The target was the lipocalin/cytosolic fatty-acid binding domain-containing protein from Aphidius gifuensis.

Target sequence: MVPIIGKYFYDKSEGFEKYLSKIGVSIDGEAIKHIGQSKPELEVALLDDKYTITVTNGNKTIVNSFKLGEKFTETLPIGAVLETIVSTDNEKFTFVSTLPDGNSVIREYLFTLEGITVSLSEKKFGVKATRWYKRKN

Starting minibinder sequence: GEEKEEVRPELKEKIKQLLKQVKKTIKEFSKEVGSSDFKFRAKLLERLEDMDLDDLTEEELKEILQELQQFLIILGLILDIYVTPKP

All structures here were predicted, and the binding outcomes were computed from their interfaces rather than measured.

## Variant 1: V33G and F40D

With V33G and F40D, the binder was predicted to bind more weakly than the starting design, which remained the parent sequence. Binder V33 had rested against target A31, and binder F40 against target V25 and I27. The variant could not be placed reliably. Removing one nonpolar side chain and charging the other plausibly undermined this hydrophobic patch.

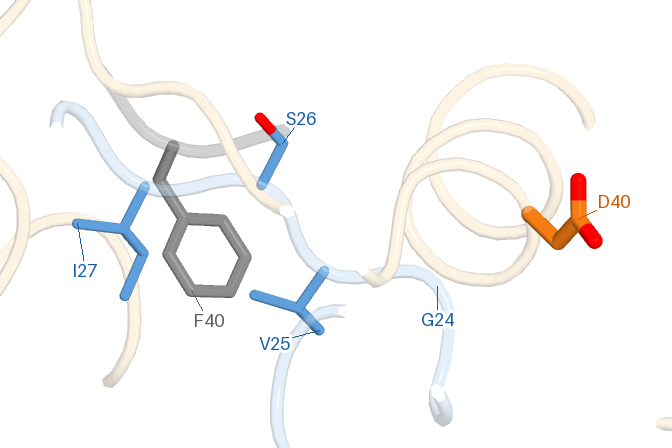
F40D near target V25 and I27, overlaid on the earlier pose, with the old side chain gray, the new one orange and target residues blue. In every panel, a dashed line is a polar contact in that particular model; the text counts only contacts that most of the models share.

## Variant 2: R41K and D80T

R41K and D80T left predicted affinity about the same. Binder K41 kept the hydrogen bond to target S26, a link between backbones that needs no particular side chain. Binder T80 still touched target P77 but lost the aspartate's salt bridge to target R131, suggesting that this charge pair was dispensable. The parent sequence was kept.

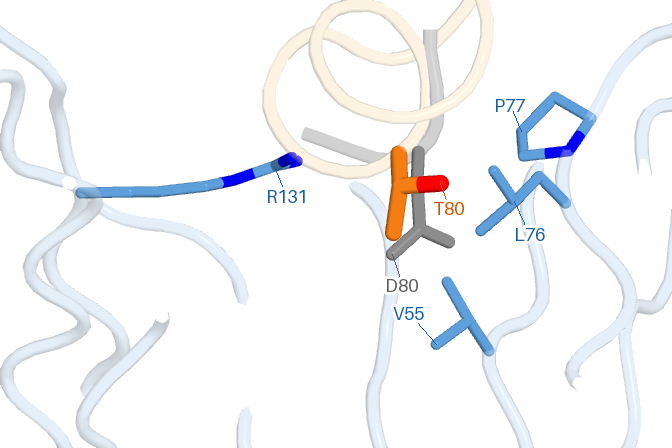
D80T beside target P77 and R131.

## Variant 3: F29M and V33I

The modelled interaction was essentially unchanged by F29M and V33I, and neither was carried forward. In the binder's first helix, M29 gave up the phenylalanine's contact with target I35, while the larger I33 reached beyond target A31 to H34 and I35. One change may have offset the other.

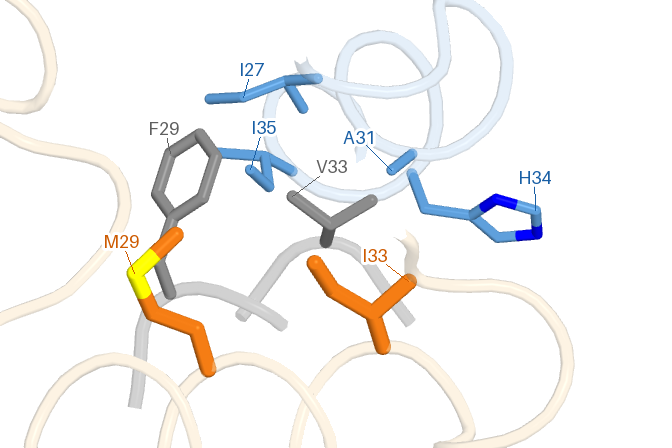
V33I and F29M with target A31, H34 and I35.

## Variant 4: E32Y and L72V

E32Y with L72V was computed to be neutral, so the parent sequence stood. Binder position 32 traded a salt bridge with target K60 for packing against target H34 and a hydrogen bond to its backbone. In the binder's third helix, the shorter V72 still met target I78 but no longer reached A80.

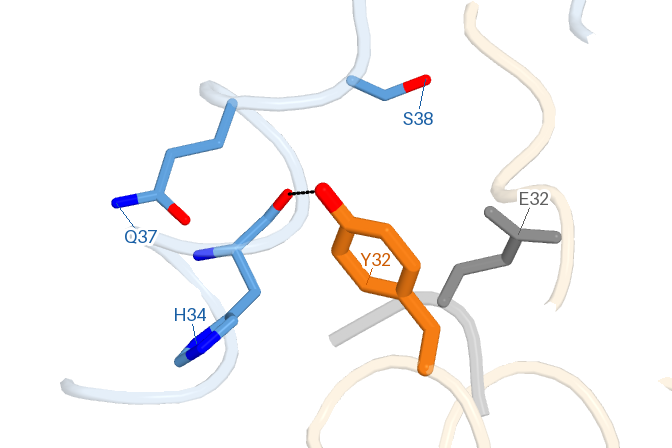
E32Y near target H34, with the old binder overlaid on the new pose.

## Variant 5: Q69M and L77W

Predicted affinity decreased sharply with Q69M and L77W, and both were discarded. Binder Q69 had only grazed target P100, whereas binder L77 had nestled among target L76, L82, V105 and R107. No dependable pose emerged. Tryptophan may have been too bulky for that pocket, although it was not tested alone.

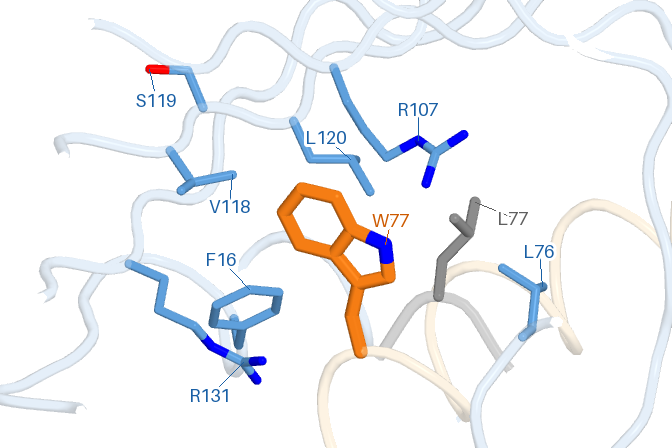
L77W among target L76, R107 and L120.

## Variant 6: I73E and P85I

The variant carrying I73E and P85I was predicted to bind much more weakly and was dropped. Binder I73 had lain against target L82, L99 and P100, while P85, in the binder's tail, had no lasting contact. The new pose was uncertain, but the cost of burying a carboxylate among nonpolar side chains seemed the likelier explanation.

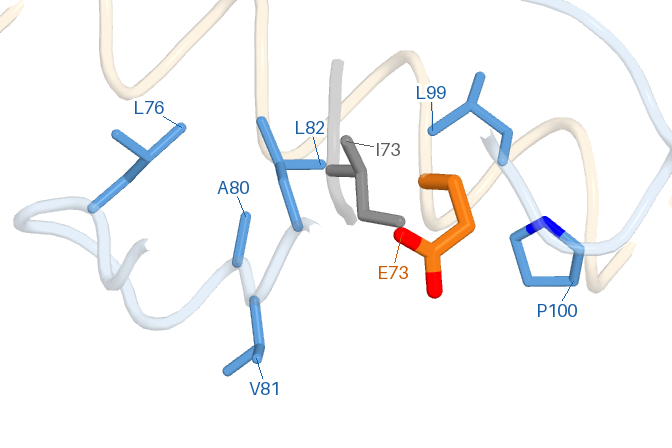
I73E facing target L82, L99 and P100.

## Variant 7: S35A and F71K

For S35A and F71K, the predicted effect was negative, leaving the parent sequence in place. Binder position 35 had no stable target contact before or after. Binder K71 hydrogen-bonded to the backbone of target I23 but lost the ring's packing against V25, and neighboring binder Q70 loosened its hold on target D101. The polar bond was probably a poor substitute for hydrophobic contact.

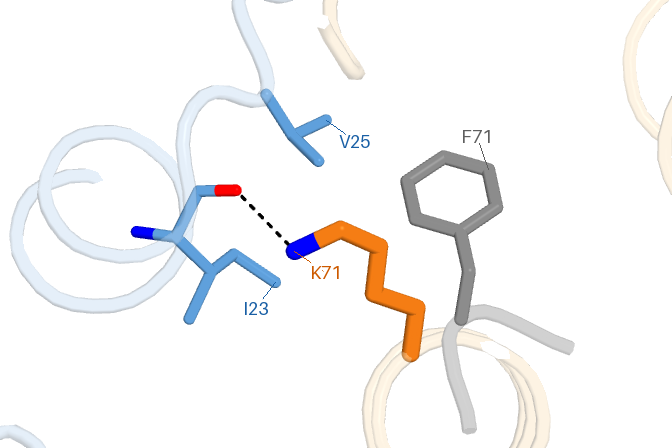
F71K beside target I23 and V25.

## Variant 8: D37N and I78A

D37N and I78A increased predicted affinity, and this variant became the parent sequence. Binder position 37 only brushed target D28 in either form, though asparagine removed a possible repulsion. Binder I78 had touched target L20; A78 touched both F16 and L20, and its backbone hydrogen-bonded to target R131. The smaller side chain may have let the end of the third helix settle closer. Elsewhere, binder E32 lost its salt bridge to target K60.

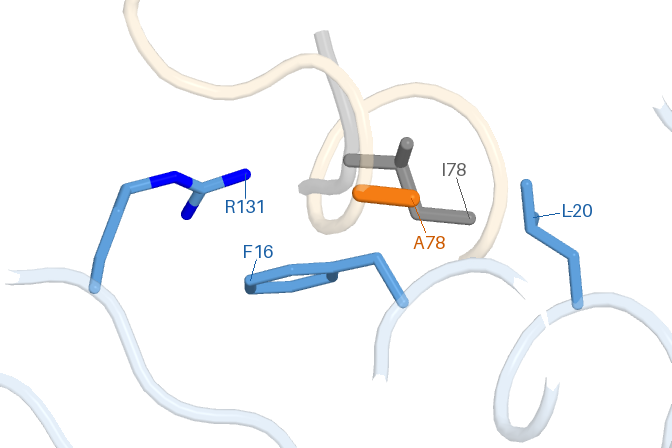
I78A with target F16, L20 and R131.

## Variant 9: S36P and L72Y

The modelled interaction got stronger with S36P and L72Y, and both were carried forward. Binder L72 had contacted target I78 and A80. Tyrosine also covered G79 and hydrogen-bonded to the backbone of target I78, a bond that binder Q21 gave up. A broad ring with a polar tip appeared to suit this stretch of target. Binder P36, like the serine, made no persistent contact, but may have stiffened its loop.

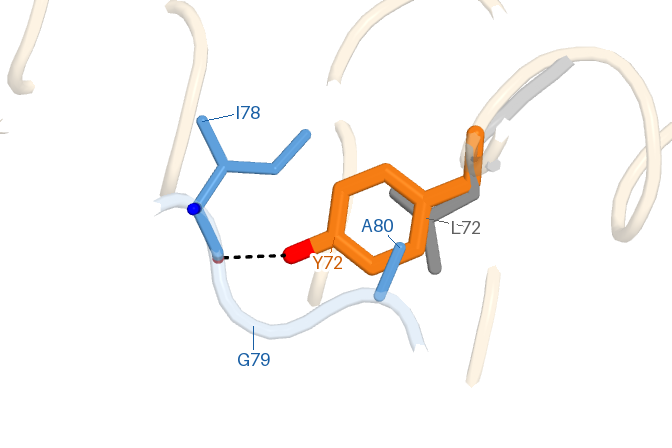
L72Y against target I78, G79 and A80.

## Variant 10: F40K and L77Y

F40K and L77Y were computed to be highly unfavorable and were set aside. Binder F40 had covered target V25 and I27, and binder L77 had met target L76, V105 and R107. The variant had no trustworthy pose. Either a charge on the nonpolar patch or a hydroxyl buried in the pocket could have been responsible.

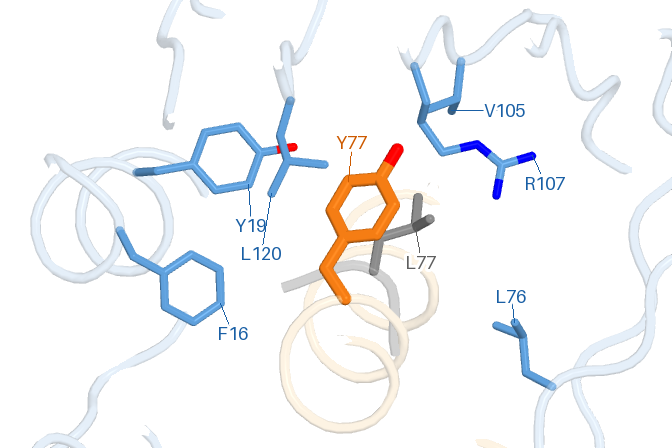
L77Y among target L76, V105, R107 and L120.

## Variant 11: N37L and A78H

With N37L and A78H, predicted affinity decreased, and the parent sequence was retained. Binder position 37 stayed at the fringe of target D28. Binder H78 kept contact with target F16 but lost both the packing on L20 and the backbone hydrogen bond to R131, consistent with a site that had little room for a ring.

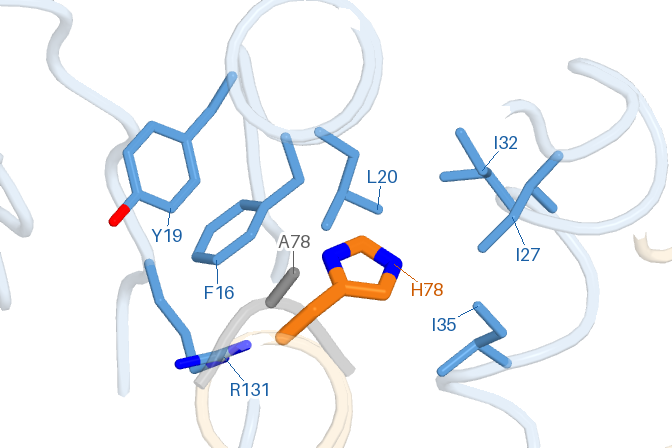
A78H near target F16, L20 and R131.

## Variant 12: K43E and A78S

K43E and A78S made no appreciable difference to predicted affinity and were not adopted. Despite the charge reversal, binder E43 kept its backbone hydrogen bond to target G24 and also lay against that residue. Binder S78 reproduced alanine's contacts with target F16, L20 and R131, suggesting that small size mattered more there than polarity.

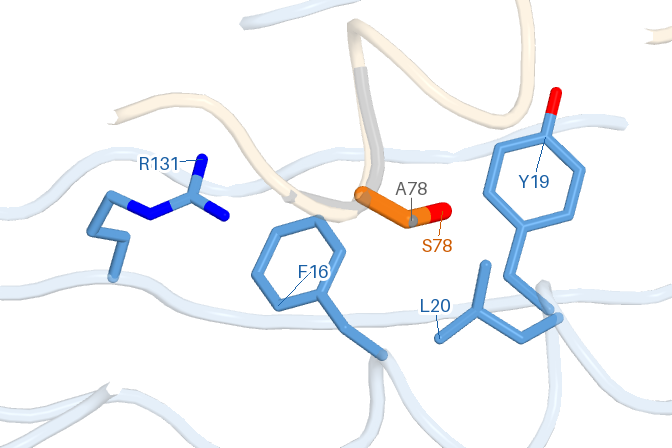
A78S with target F16, L20 and R131.

## Variant 13: I74L and L77F

The binder was predicted to bind more tightly with I74L and L77F, which entered the parent sequence. Binder I74 had touched target Y19 and I23; leucine touched I23 and L99 and made a backbone hydrogen bond to Y19. Binder F77 kept leucine's contacts with target L76, V105 and R107, added L82 and L120, and bonded through its backbone to R131. Phenylalanine plausibly filled the pocket without tryptophan's bulk or tyrosine's hydroxyl, though the two mutations shared the credit. Binder D80 lost its salt bridge to target R131.

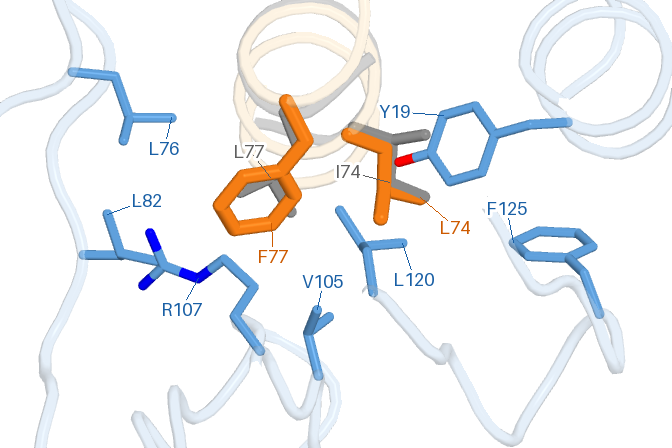
L77F and I74L among target Y19, L76, V105, R107 and L120.

## Variant 14: E67D and V83T

The predicted effect of E67D and V83T was negligible, and the parent sequence stayed. Binder position 67 had no regular target contact with either acid. In the binder's tail, V83 had skimmed target S38 and N57, and T83 was just as peripheral beside N57 and P77. The salt bridge from binder D80 to target R131 returned without evident benefit.

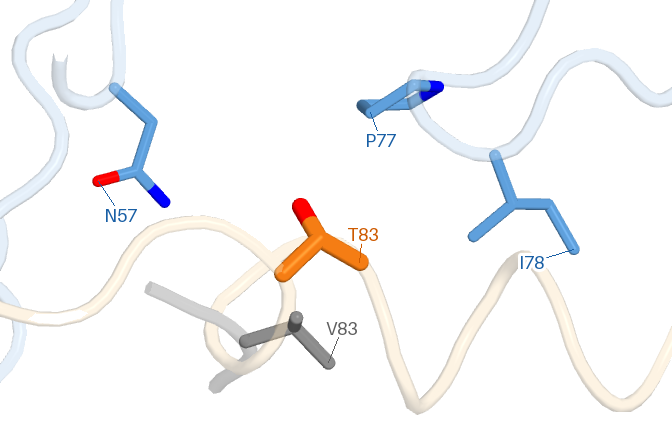
V83T near target N57 and P77.

## Variant 15: E32D and K39E

Predicted affinity held level with E32D and K39E, so neither was kept. Binder D32 turned a glancing contact with target H34 into packing and a hydrogen bond. Binder E39 lost the backbone hydrogen bond that lysine had made to target D28, perhaps because like charges repelled. Gain and loss may have cancelled.

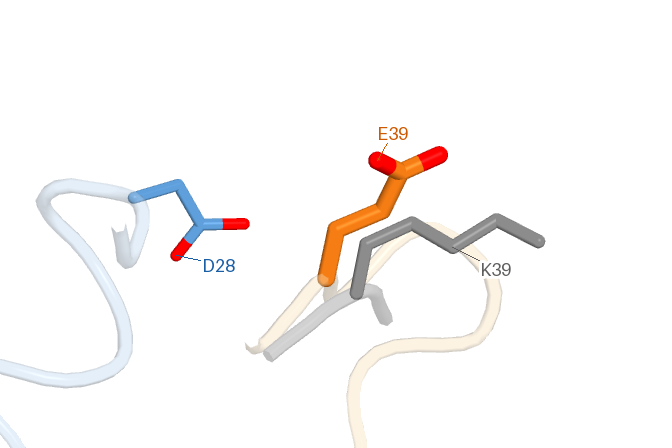
K39E beside target D28.

## Variant 16: R41Y and G76K

The modelled interaction became far weaker with R41Y and G76K, and both were abandoned. Binder Y41 preserved the backbone pairing with target S26. Binder G76 had lain near target L76 and I78, while lysine lightly touched I78, G79 and A80. The pose shifted, and binder Q66 and Q70 lost contact with target P100. A long side chain replacing glycine may have wedged the third helix out of place.

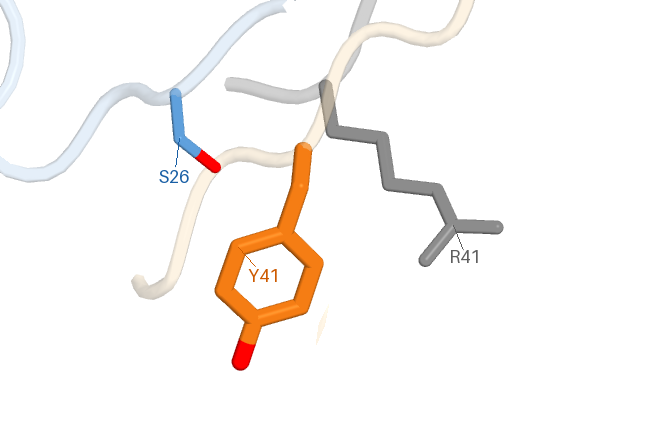
R41Y beside target S26.

## Variant 17: F40L and V83L

F40L and V83L were predicted to bind about as well as the parent sequence, which was retained. Binder L40 covered target V25 and I27 as phenylalanine had, so this patch seemed to need a nonpolar partner but not necessarily an aromatic one. Binder L83, like valine, made only marginal contact with target N57.

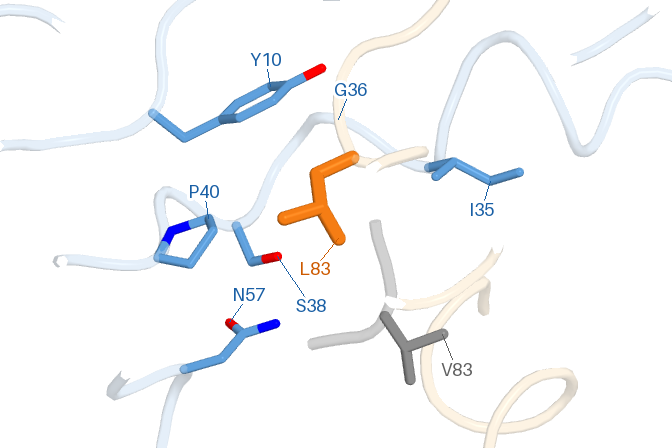
V83L near target S38 and N57, with the old binder overlaid on the new pose.

## Variant 18: E32S and I81T

E32S and I81T were computed to be neither favorable nor unfavorable and were not carried forward. Binder position 32 remained loosely beside target H34. Binder T81 kept isoleucine's contacts with target Y10, P40 and R131 and added hydrogen bonds to I35 and S38. Those bonds may only have repaid the cost of shedding water.

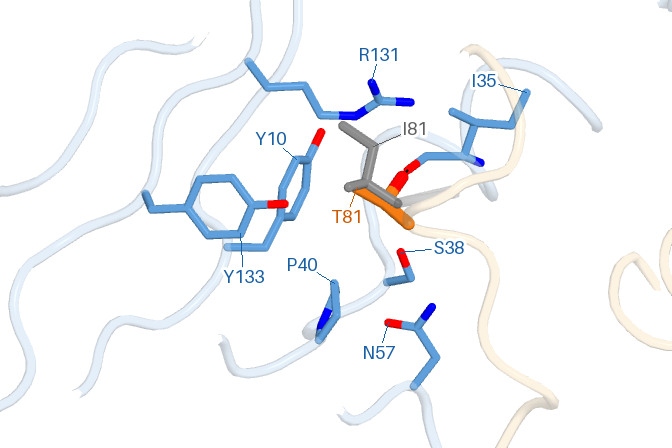
I81T among target Y10, I35, S38, P40 and R131.

## Variant 19: Q70S and D80P

Predicted affinity increased with Q70S and D80P, and both were kept. Binder S70 retained glutamine's contact with target L99 and its hydrogen bonds to the backbone and side chain of D101, while binder Q69 took over the packing on target P100. Binder P80 touched target P77 as aspartate had. The contacts explained little of the gain, though serine has less flexibility to lose on binding and proline may have preorganized the tail.

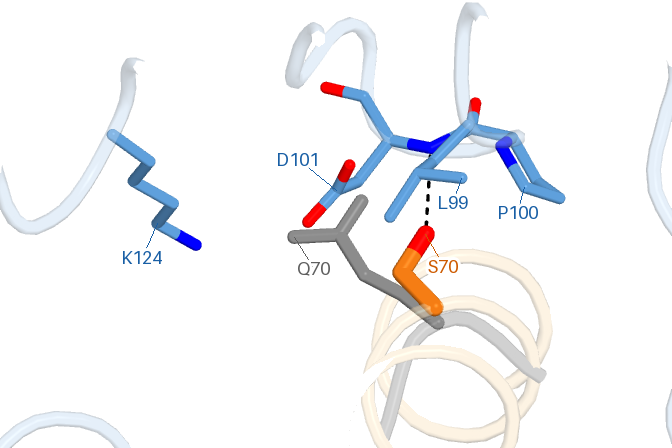
Q70S with target L99, P100 and D101.

## What the predictions favored

Variant 19 was the best design overall and was predicted to bind far more tightly than the starting design, with a confidently modelled interface. It carried S36P, D37N, Q70S, L72Y, I74L, L77F, I78A and D80P.

Final sequence: GEEKEEVRPELKEKIKQLLKQVKKTIKEFSKEVGSPNFKFRAKLLERLEDMDLDDLTEEELKEILQELQSFYILLGFALPIYVTPKP

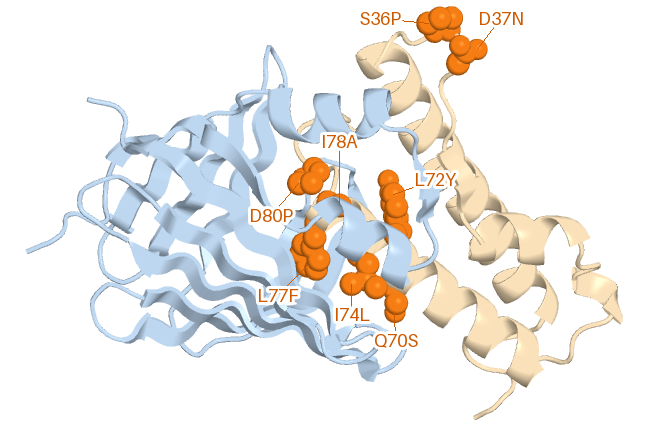
The final complex, with the target pale blue, the binder pale orange and side chains that differ from the start shown as orange spheres.

Because mutations came in pairs, preferences at single positions remained inferences. The predictions favored a closely fitted, largely hydrophobic third helix. Binder F77 filled the pocket at target L76, V105, R107 and L120, flanked by aliphatic I73 against target L82 and L99, and L74 against target Y19 and I23. Binder position 78 suited a small residue, alanine or serine, beside target F16 and L20. Binder Y72 offered target I78 and A80 a ring able to hydrogen-bond, and binder S70 gave target D101 a compact polar partner.

Around target V25 and I27, the predictions favored nonpolar side chains at binder positions 40 and 71, with backbone pairing from binder 39, 41 and 43 to target D28, S26 and G24. Binder positions 32 and 83 tolerated substitution, and salt bridges from binder 32 and 80 appeared dispensable.

The changes to avoid, each seen in a variant with lower predicted affinity, were charges at binder positions 40, 71 and 73, lysine in place of G76, tryptophan or tyrosine at 77, and a bulky residue at 78.